# Side-chain swaps in an antibody Fv against a PDZ domain-containing protein

The target was a PDZ domain-containing protein from Euteleostomi: MSCKTQGVLLLCHPVTWQPSKDGERLIGRILLNKRMKDGSVPRDSGALLGLKVVGGKMTESGRLCAFITKVRKGSLADTVGHLRPGDQVLEWNGRFLQGATFKEVYNIILESKPEPQVELVVSRPIG

The starting Fv, numbered sequentially along each chain, was: VH: QVQLVQSGAEVKKPGASVKVSCKAFGYTDTYDAIHWVRQAPGQGLEWVGWIIPRSGKTNYAQKFQGRVTMTRDTSISTAYMELSRLRSDDTAVYYCARLDPSVPALDIWGQGTMVTVSS VL: DIQMTQSPSSVSASVGDRVTIACRASESIDIDLNWYQQRPGKAPQLLIYAASNLASGVPSRFSGSGSGTDFTLTINSLQPEDFATYYCQQHDWFPWTFGGGTKLEIK

Folding the sequences together gives this model.
Amino acid sequence: MSCKTQGVLLLCHPVTWQPSKDGERLIGRILLNKRMKDGSVPRDSGALLGLKVVGGKMTESGRLCAFITKVRKGSLADTVGHLRPGDQVLEWNGRFLQGATFKEVYNIILESKPEPQVELVVSRPIG
Amino acid sequence: QVQLVQSGAEVKKPGASVKVSCKAFGYTDTYDAIHWVRQAPGQGLEWVGWIIPRSGKTNYAQKFQGRVTMTRDTSISTAYMELSRLRSDDTAVYYCARLDPSVPALDIWGQGTMVTVSS
Amino acid sequence: DIQMTQSPSSVSASVGDRVTIACRASESIDIDLNWYQQRPGKAPQLLIYAASNLASGVPSRFSGSGSGTDFTLTINSLQPEDFATYYCQQHDWFPWTFGGGTKLEIK
């Protein structure tokens, strides 16, 4: 069975990982859906998604980057996303986080809390 | 120098509604959330919720869901909190406060608005 | 919801004393804890953020420590202006919750 979304999913799979072009990182595309079986969206206190991200960290590249700092055990970030502290967050709901300040990233993520789902692109070193 | 100035004290009967305003002077970043926190007489602080002025998006504590509405008018740098179906245990000082997301913490507080609900 | 428990509920001390106030979270909040000072009749003011960092303009006689579930606020060499109620507050997950407060009375 193949499932298609335009330009994103070739499989019916909320999570895909692919090597970066230089082969040094894994790039994850992750969809975390907050919707209940009855179609309702619970208010997300943050515990359901279970993900803390800090932006504006200067890296060796000379660019500001955003990183996962906490993953709540049993949350969507843990059980569906398999996300880890230390993963870099490249995109949040289509918004690029590289170059964004700490405050900009915090506000992007805060604004998304009432939304029914979150799409992330993350980067993880191989090795 | 940023200041948050709130509307004056209100006396209401049970079942009524109250709308408290919070006007920002000086710097205002409309992406920074305005939080509302209340304090019943002689009691501690209780978080009510937040609004992001730019988008109008809100998040309310479950206790207040269905009774609180937070809005804003960015043209006059003002946030509002409306609480409906008032009861005597809603008697409190209601504070607005700005989130500094770089900390994060509530670093600038309004002076508070006393809302008294009495029959 | 994460419950924050403060102890003691009140303390009476003399100028020059060292005072320690405790705050306990019902689950780990790492270092996502703020302390606020509220003087009588005034709005709260940020005192300490991230468990141990002094907010701008806060005198060095204040210090915070702890991580996980157990946190303390310490005031060395208590001054008359320190007469206030102190609240801890977690920001790990919404709803943000405050401790019940510790009222510091100066003898």
């Amino acid at each position: 069975m193949s499932c298609k979304t335009q330009g994103v999913l070739l499989l019916c799979h909320p999570v895909t990982w692919q090597p970066s072009k230089d082969g040094e990182r894994l790039i994850g595309r992750i969809l975390l859906n907050k919707r209940m079986k009855d179609g309702s969206v619970p208010r997300d206190s943050g515990a359901l998604l279970g993900l803390k991200v800090v932006g504006g960290k200067m890296t060796e590249s000379g660019r500001l980057c955003a990183f996962i700092t906490k993953v709540r055990k049993g949350s969507l970030a843990d059980t569906v996303g398999h996300l880890r502290p230390g993963d870099q967050v490249l995109e949040w709901n289509g918004r690029f986080l590289q170059g964004a300040t700490f405050k900009e990233v915090y506000n992007i993520i805060l604004e998304s809390k009432p939304e029914p789902q979150v799409e992330l692109v993350v980067s993880r070193p191989i090795g | 120098q940023v200041q948050l100035v709130q509307s004056g004290a209100e006396v209401k009967k049970p079942g009524a509604s109250v709308k408290v305003s919070c006007k920002a002077f000086g710097y205002t970043d409309t992406y920074d959330a305005i939080h509302w926190v209340r304090q019943a007489p002689g009691q501690g602080l209780e978080w009510v919720g937040w609004i992001i002025p730019r988008s109008g998006k809100t998040n309310y504590a479950q206790k207040f869901q269905g009774r609180v509405t937070m809005t804003r008018d960015t043209s006059i740098s003002t946030a509002y909190m409306e609480l409906s179906r008032l009861r005597s245990d809603d008697t409190a000082v209601y504070y607005c406060a700005r989130l500094d997301p770089s900390v994060p913490a509530l670093d600038i507080w309004g002076q508070g608005t006393m809302v008294t609900v009495s029959s | 919801d994460i419950q924050m428990t403060q102890s003691p509920s009140s303390v009476s001390a003399s100028v020059g004393d060292r005072v320690t106030i405790a705050c306990r979270a019902s689950e780990s909040i790492d270092i996502d804890l703020n302390w606020y000072q509220q003087r009588p009749g005034k709005a709260p003011q940020l005192l300490i953020y991230a468990a141990s960092n002094l907010a701008s303009g806060v005198p060095s006689r204040f210090s915070g420590s702890g991580s996980g579930t157990d946190f303390t606020l310490t005031i060395n060499s208590l001054q008359p202006e320190d007469f206030a109620t102190y609240y801890c507050q977690q920001h790990d997950w919404f709803p943000w919750t405050f401790g019940g407060g510790t009222k510091l009375e100066i003898k």

All structures and changes in binding were predicted computationally, and none was measured experimentally.

1. Combining VH S102V with VL E27W gave a large predicted loss against the starting design, the initial baseline. VH S102 had rested against F102 in a target helix, while VL E27 had formed a salt bridge with target R72. The variant could not be placed reliably on the target. Removing the charge pair may have contributed, but the effects of the two swaps could not be separated.

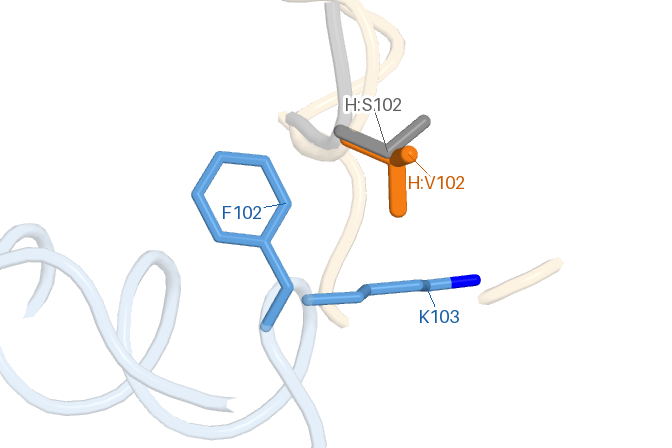
VH S102V is overlaid on the baseline pose near target F102 and K103, with the old side chain gray, the new one orange and target residues blue. Each close-up shows one of several predicted models, with close polar atoms joined by dashes; the text counts only contacts that most of the models share.

2. VH P101V was strongly disfavored by the calculation. The proline, in CDR-H3, had lain against target K103 and Y106, and with valine no dependable binding mode emerged. Proline restricts the backbone, so the loop may have needed that stiffness in this particular sequence context.

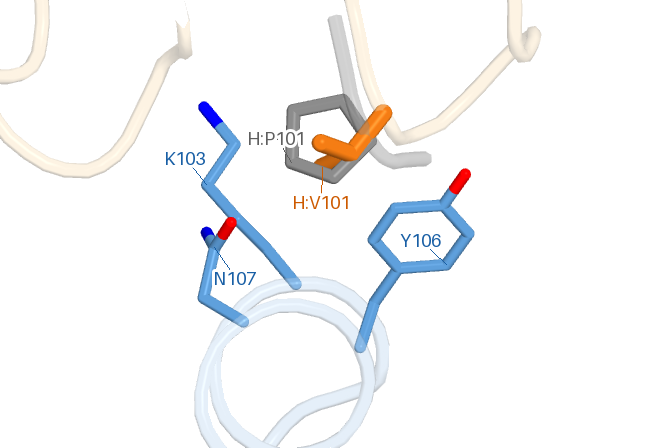
VH P101V is shown with target K103, Y106 and N107.

3. VL H91E was expected to reduce affinity. Both residues made a backbone hydrogen bond from CDR-L3 to target K52, and the glutamate gained no salt bridge with that lysine. Hydrogen bonds from VH D32 to target N107 and from VH Q65 to target R43 disappeared. The local contacts did not explain the loss, although these distant changes suggested a shift in how the Fv sat.

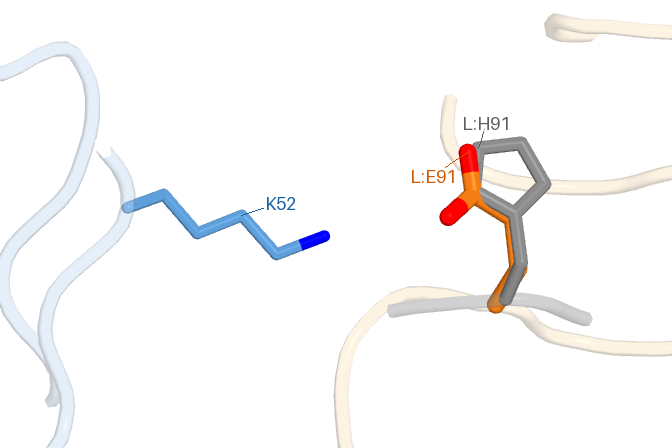
VL H91E is shown beside target K52.

4. VH W50M was predicted to be very harmful. The CDR-H2 tryptophan had covered the helical target residue L110, whereas the methionine variant yielded no trustworthy complex. Methionine is also hydrophobic, so the breadth and rigidity of the indole ring were probably what mattered.

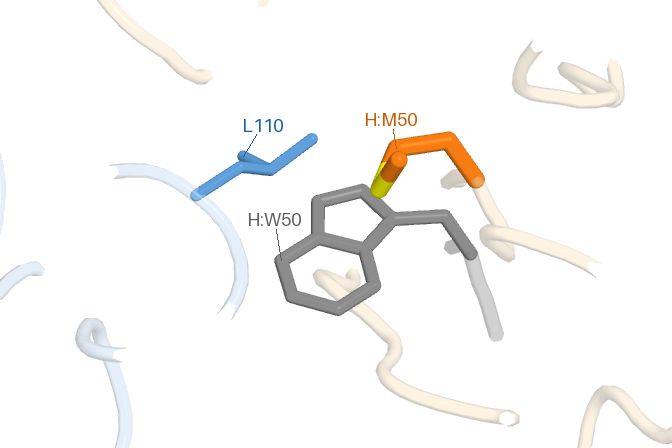
VH W50M appears next to target L110.

5. A large predicted loss followed VH D32F. From CDR-H1, the aspartate had made a salt bridge with target K103 and a hydrogen bond to target N107. The variant's placement was uncertain, but a phenyl ring can supply neither interaction and was presumably a poor match for this polar part of the helix.

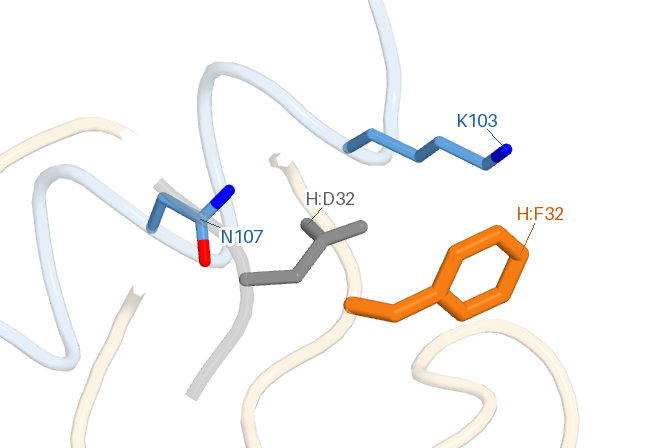
VH D32F is drawn with target K103 and N107.

6. VH P104I produced a predicted gain and became the baseline. Proline had touched target Y106, and isoleucine kept that contact while also reaching target F102. Its branched hydrocarbon side chain plausibly covered these aromatic residues more fully. The gain came despite the loss of the backbone hydrogen bond between VL H91 and target K52.

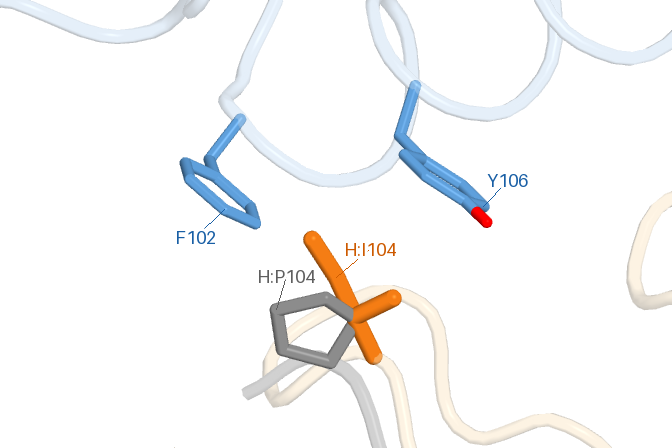
VH P104I is shown with target F102 and Y106.

7. At the same position, VH I104M was expected to reduce affinity sharply, so isoleucine was retained. The packing against target F102 and Y106 gave way to an unreliable model. Because both proline and isoleucine fared better, this site seemed to prefer a compact, conformationally restricted side chain to a long, flexible one.

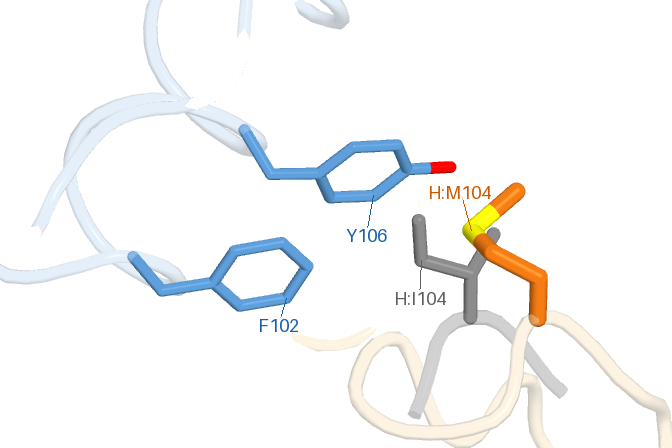
VH I104M appears beside target F102 and Y106.

8. The calculation disfavored VL W93Y. The CDR-L3 tryptophan had spread across target G46, A47, G50, L51, K52, K70 and R72, of which tyrosine retained only G46, A47 and R72. Its neighbors also suffered: VL D92 lost its backbone hydrogen bond to target K52, and VL F94 lost its backbone hydrogen bond and packing with target S45. The larger ring therefore appeared to help seat the whole loop.

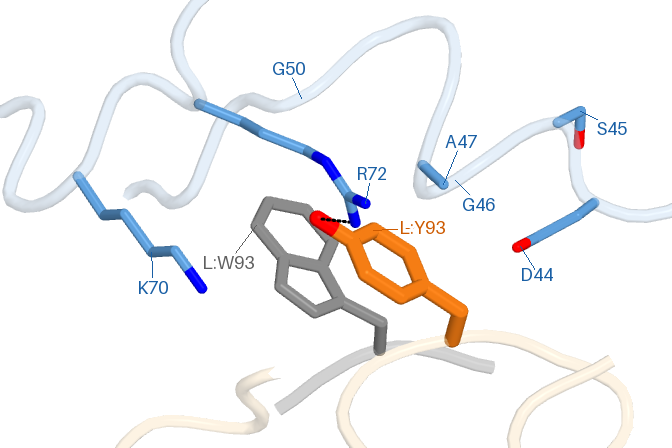
VL W93Y is shown among target residues including S45, G46, A47, G50, K70 and R72.

9. Together, VH D32L and VH S55M were predicted to be highly harmful. VH D32 had engaged target K103 and N107, and VH S55 had hydrogen-bonded to target E111. No credible arrangement was found for the variant. Both swaps put nonpolar groups in place of polar partners of the helix, a likely cost that could not be apportioned between them.

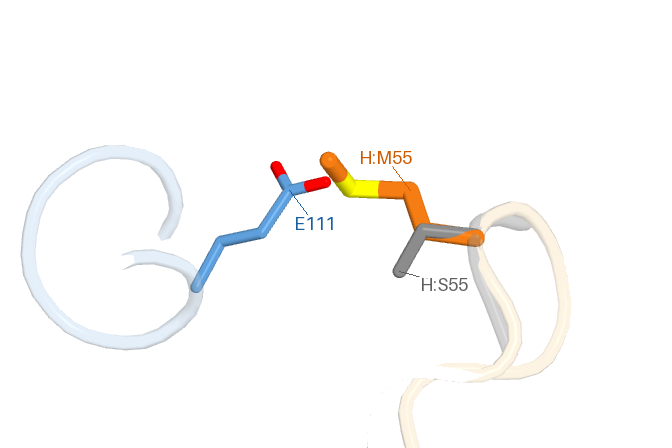
VH S55M is superimposed on the baseline pose near target E111.

10. VL W93T brought a large predicted loss. Where tryptophan had spanned the surface around target G50, K52 and K70, threonine left the binding mode unresolved. The order of tryptophan, then tyrosine, then threonine was consistent with a need for a broad aromatic face.

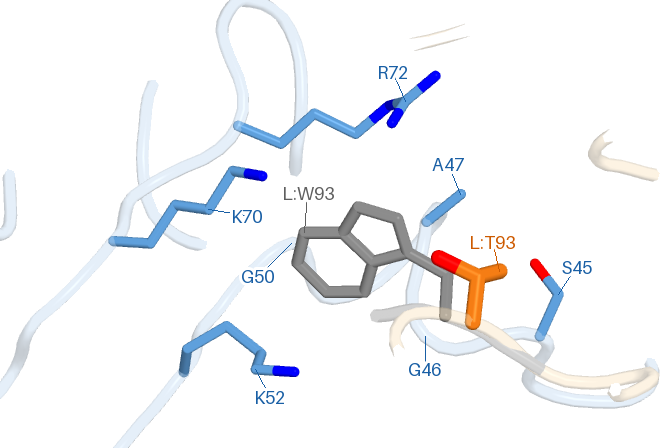
VL W93T is laid onto the baseline pose among target residues including G46, A47, G50, K52, K70 and R72.

11. VL I29Y was heavily disfavored by the calculation. This CDR-L1 isoleucine had only grazed target K70, yet the tyrosine variant could not be positioned with any certainty. Direct contacts did not account for the result. The bulkier ring may have disturbed the loop, which presented VL E27, D30 and D32 to basic target residues.

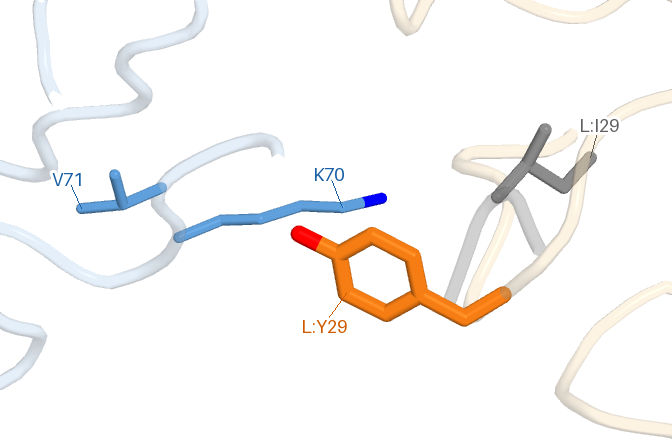
VL I29Y is overlaid on the baseline pose beside target K70 and V71.

12. VH I52K was expected to reduce affinity greatly. Isoleucine had nestled against target L110 and E111, and lysine gave no reliable complex. Although the nearby glutamate offered a possible charge partner, placing a charged group in a packed site beside leucine probably cost more than such a pairing could return.

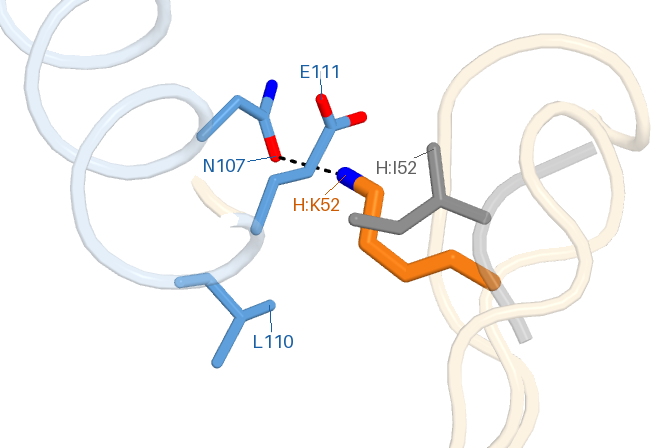
VH I52K is drawn with target N107, L110 and E111.

13. Pairing VH D32E with VL D32Q led to a large predicted loss. The aspartates had formed salt bridges with target K103 and K52, respectively, and the variant's contacts could not be assigned. The VH swap kept the charge but lengthened the side chain, while the VL swap lengthened and neutralized it. Either or both could have been responsible.

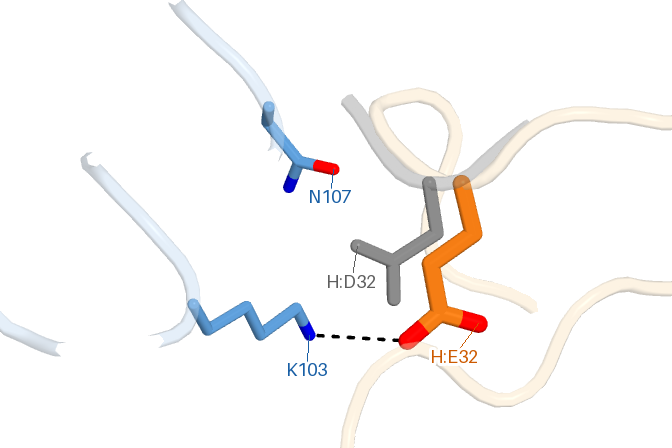
VH D32E is shown near target K103 and N107.

14. VL F94E was expected to enhance affinity and joined VH P104I in the baseline. Phenylalanine had leaned on target S45, L110 and K113. Glutamate gave up target L110 but preserved the other packing and the backbone hydrogen bonding to target S45, and it added a salt bridge with target K113. Pairing with the lysine's charge appeared to outweigh the lost hydrophobic contact.

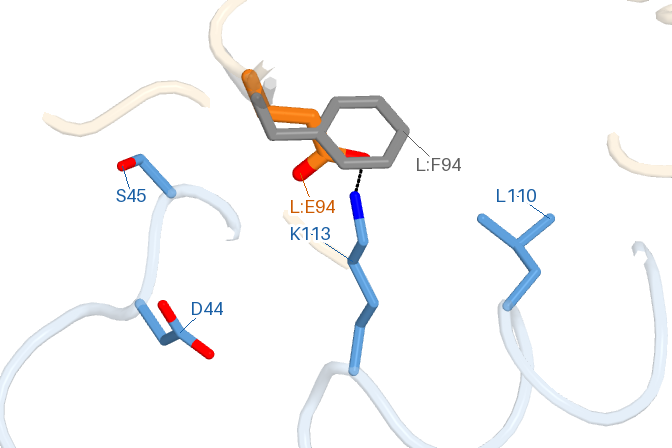
VL F94E appears with target D44, S45, L110 and K113.

15. VH D32W with VH L99Y was predicted to be severely harmful. The aspartate had paired with target K103, and the CDR-H3 leucine had sat against target Y106. With both enlarged to aromatics, no convincing complex was obtained. The outcome echoed that of VH D32F, although crowding at VH position 99 may also have contributed.

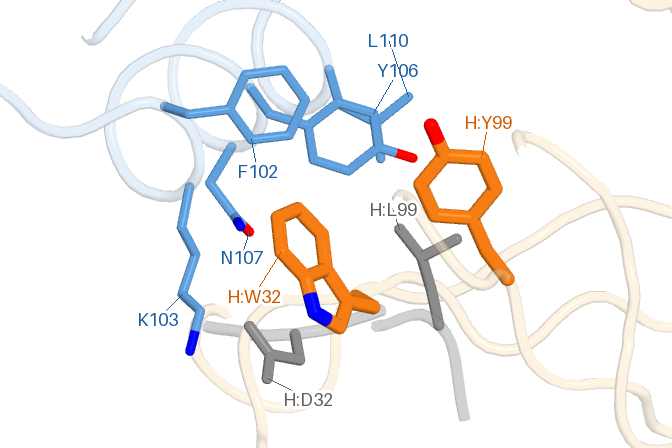
VH D32W and VH L99Y are shown with target F102, K103, Y106, N107 and L110.

16. VH P101V with VL D92L was favored by the calculation, and both swaps were kept. Valine preserved the proline's packing against target K103 and Y106, though not against N107. Leucine packed against target K52 and K70, replacing the aspartate's salt bridges to them and its backbone hydrogen bond to K52, perhaps by using the lysines' hydrocarbon stems. VH D32 also lost its hydrogen bond to target N107, while VH K57 and VL W93 lost packing with target E111 and G46, respectively. Since VH P101V alone had been strongly disfavored in variant 2, its effect seemed to depend on context. Either VL D92L or the previously retained swaps could have made the difference.

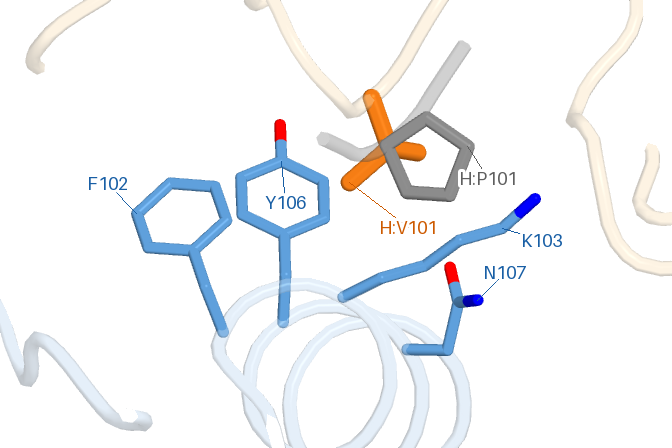
VH P101V is drawn with target F102, K103, Y106 and N107.

The best design overall carried VH P101V, VH P104I, VL D92L and VL F94E. It had a confidently modelled interface and showed a large predicted gain over the start.

Its sequence was: VH: QVQLVQSGAEVKKPGASVKVSCKAFGYTDTYDAIHWVRQAPGQGLEWVGWIIPRSGKTNYAQKFQGRVTMTRDTSISTAYMELSRLRSDDTAVYYCARLDVSVIALDIWGQGTMVTVSS VL: DIQMTQSPSSVSASVGDRVTIACRASESIDIDLNWYQQRPGKAPQLLIYAASNLASGVPSRFSGSGSGTDFTLTINSLQPEDFATYYCQQHLWEPWTFGGGTKLEIK

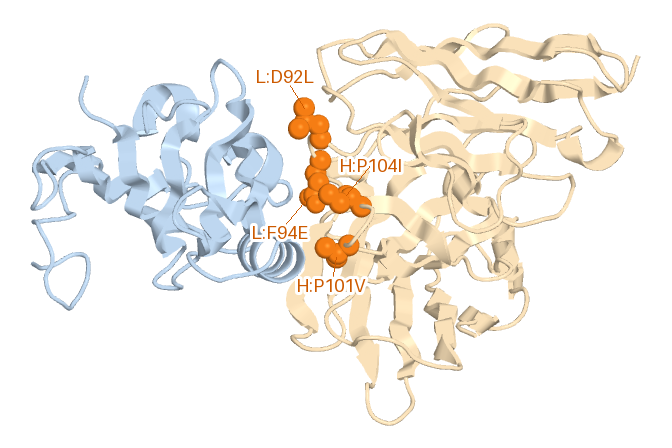
The whole final complex is shown with the target pale blue, the binder pale orange and the side chains that differ from the start as orange spheres.

Taken together, the predictions favored closely fitted hydrophobic side chains along the target's helix, bordered by polar partners. Target F102 and Y106 were best served by isoleucine at VH 104, with VH L99 and V101 also meeting Y106. Target L110 called for the broad ring of VH W50 and the nonpolar VH I52. Around this core, the best model paired VH D29 and D32 with target K103, VH S55 with target E111, and VH K57 with target E115.

On the VL side, the predictions favored tryptophan at position 93 and glutamate at position 94, which reached target K113 despite lying near the like charge of target D44. Acidic VL E27, D30 and D32 faced target R72, K70 and K52, although none was tested alone. Leucine was accommodated at VL 92, but it and VH V101 were supported only as a pair in the final background.

The calculations argued against shrinking VH W50 or VL W93, placing an aromatic ring at VH 32 or VL 29, introducing lysine at VH 52 or glutamate at VL 91, and using flexible methionine at VH 104.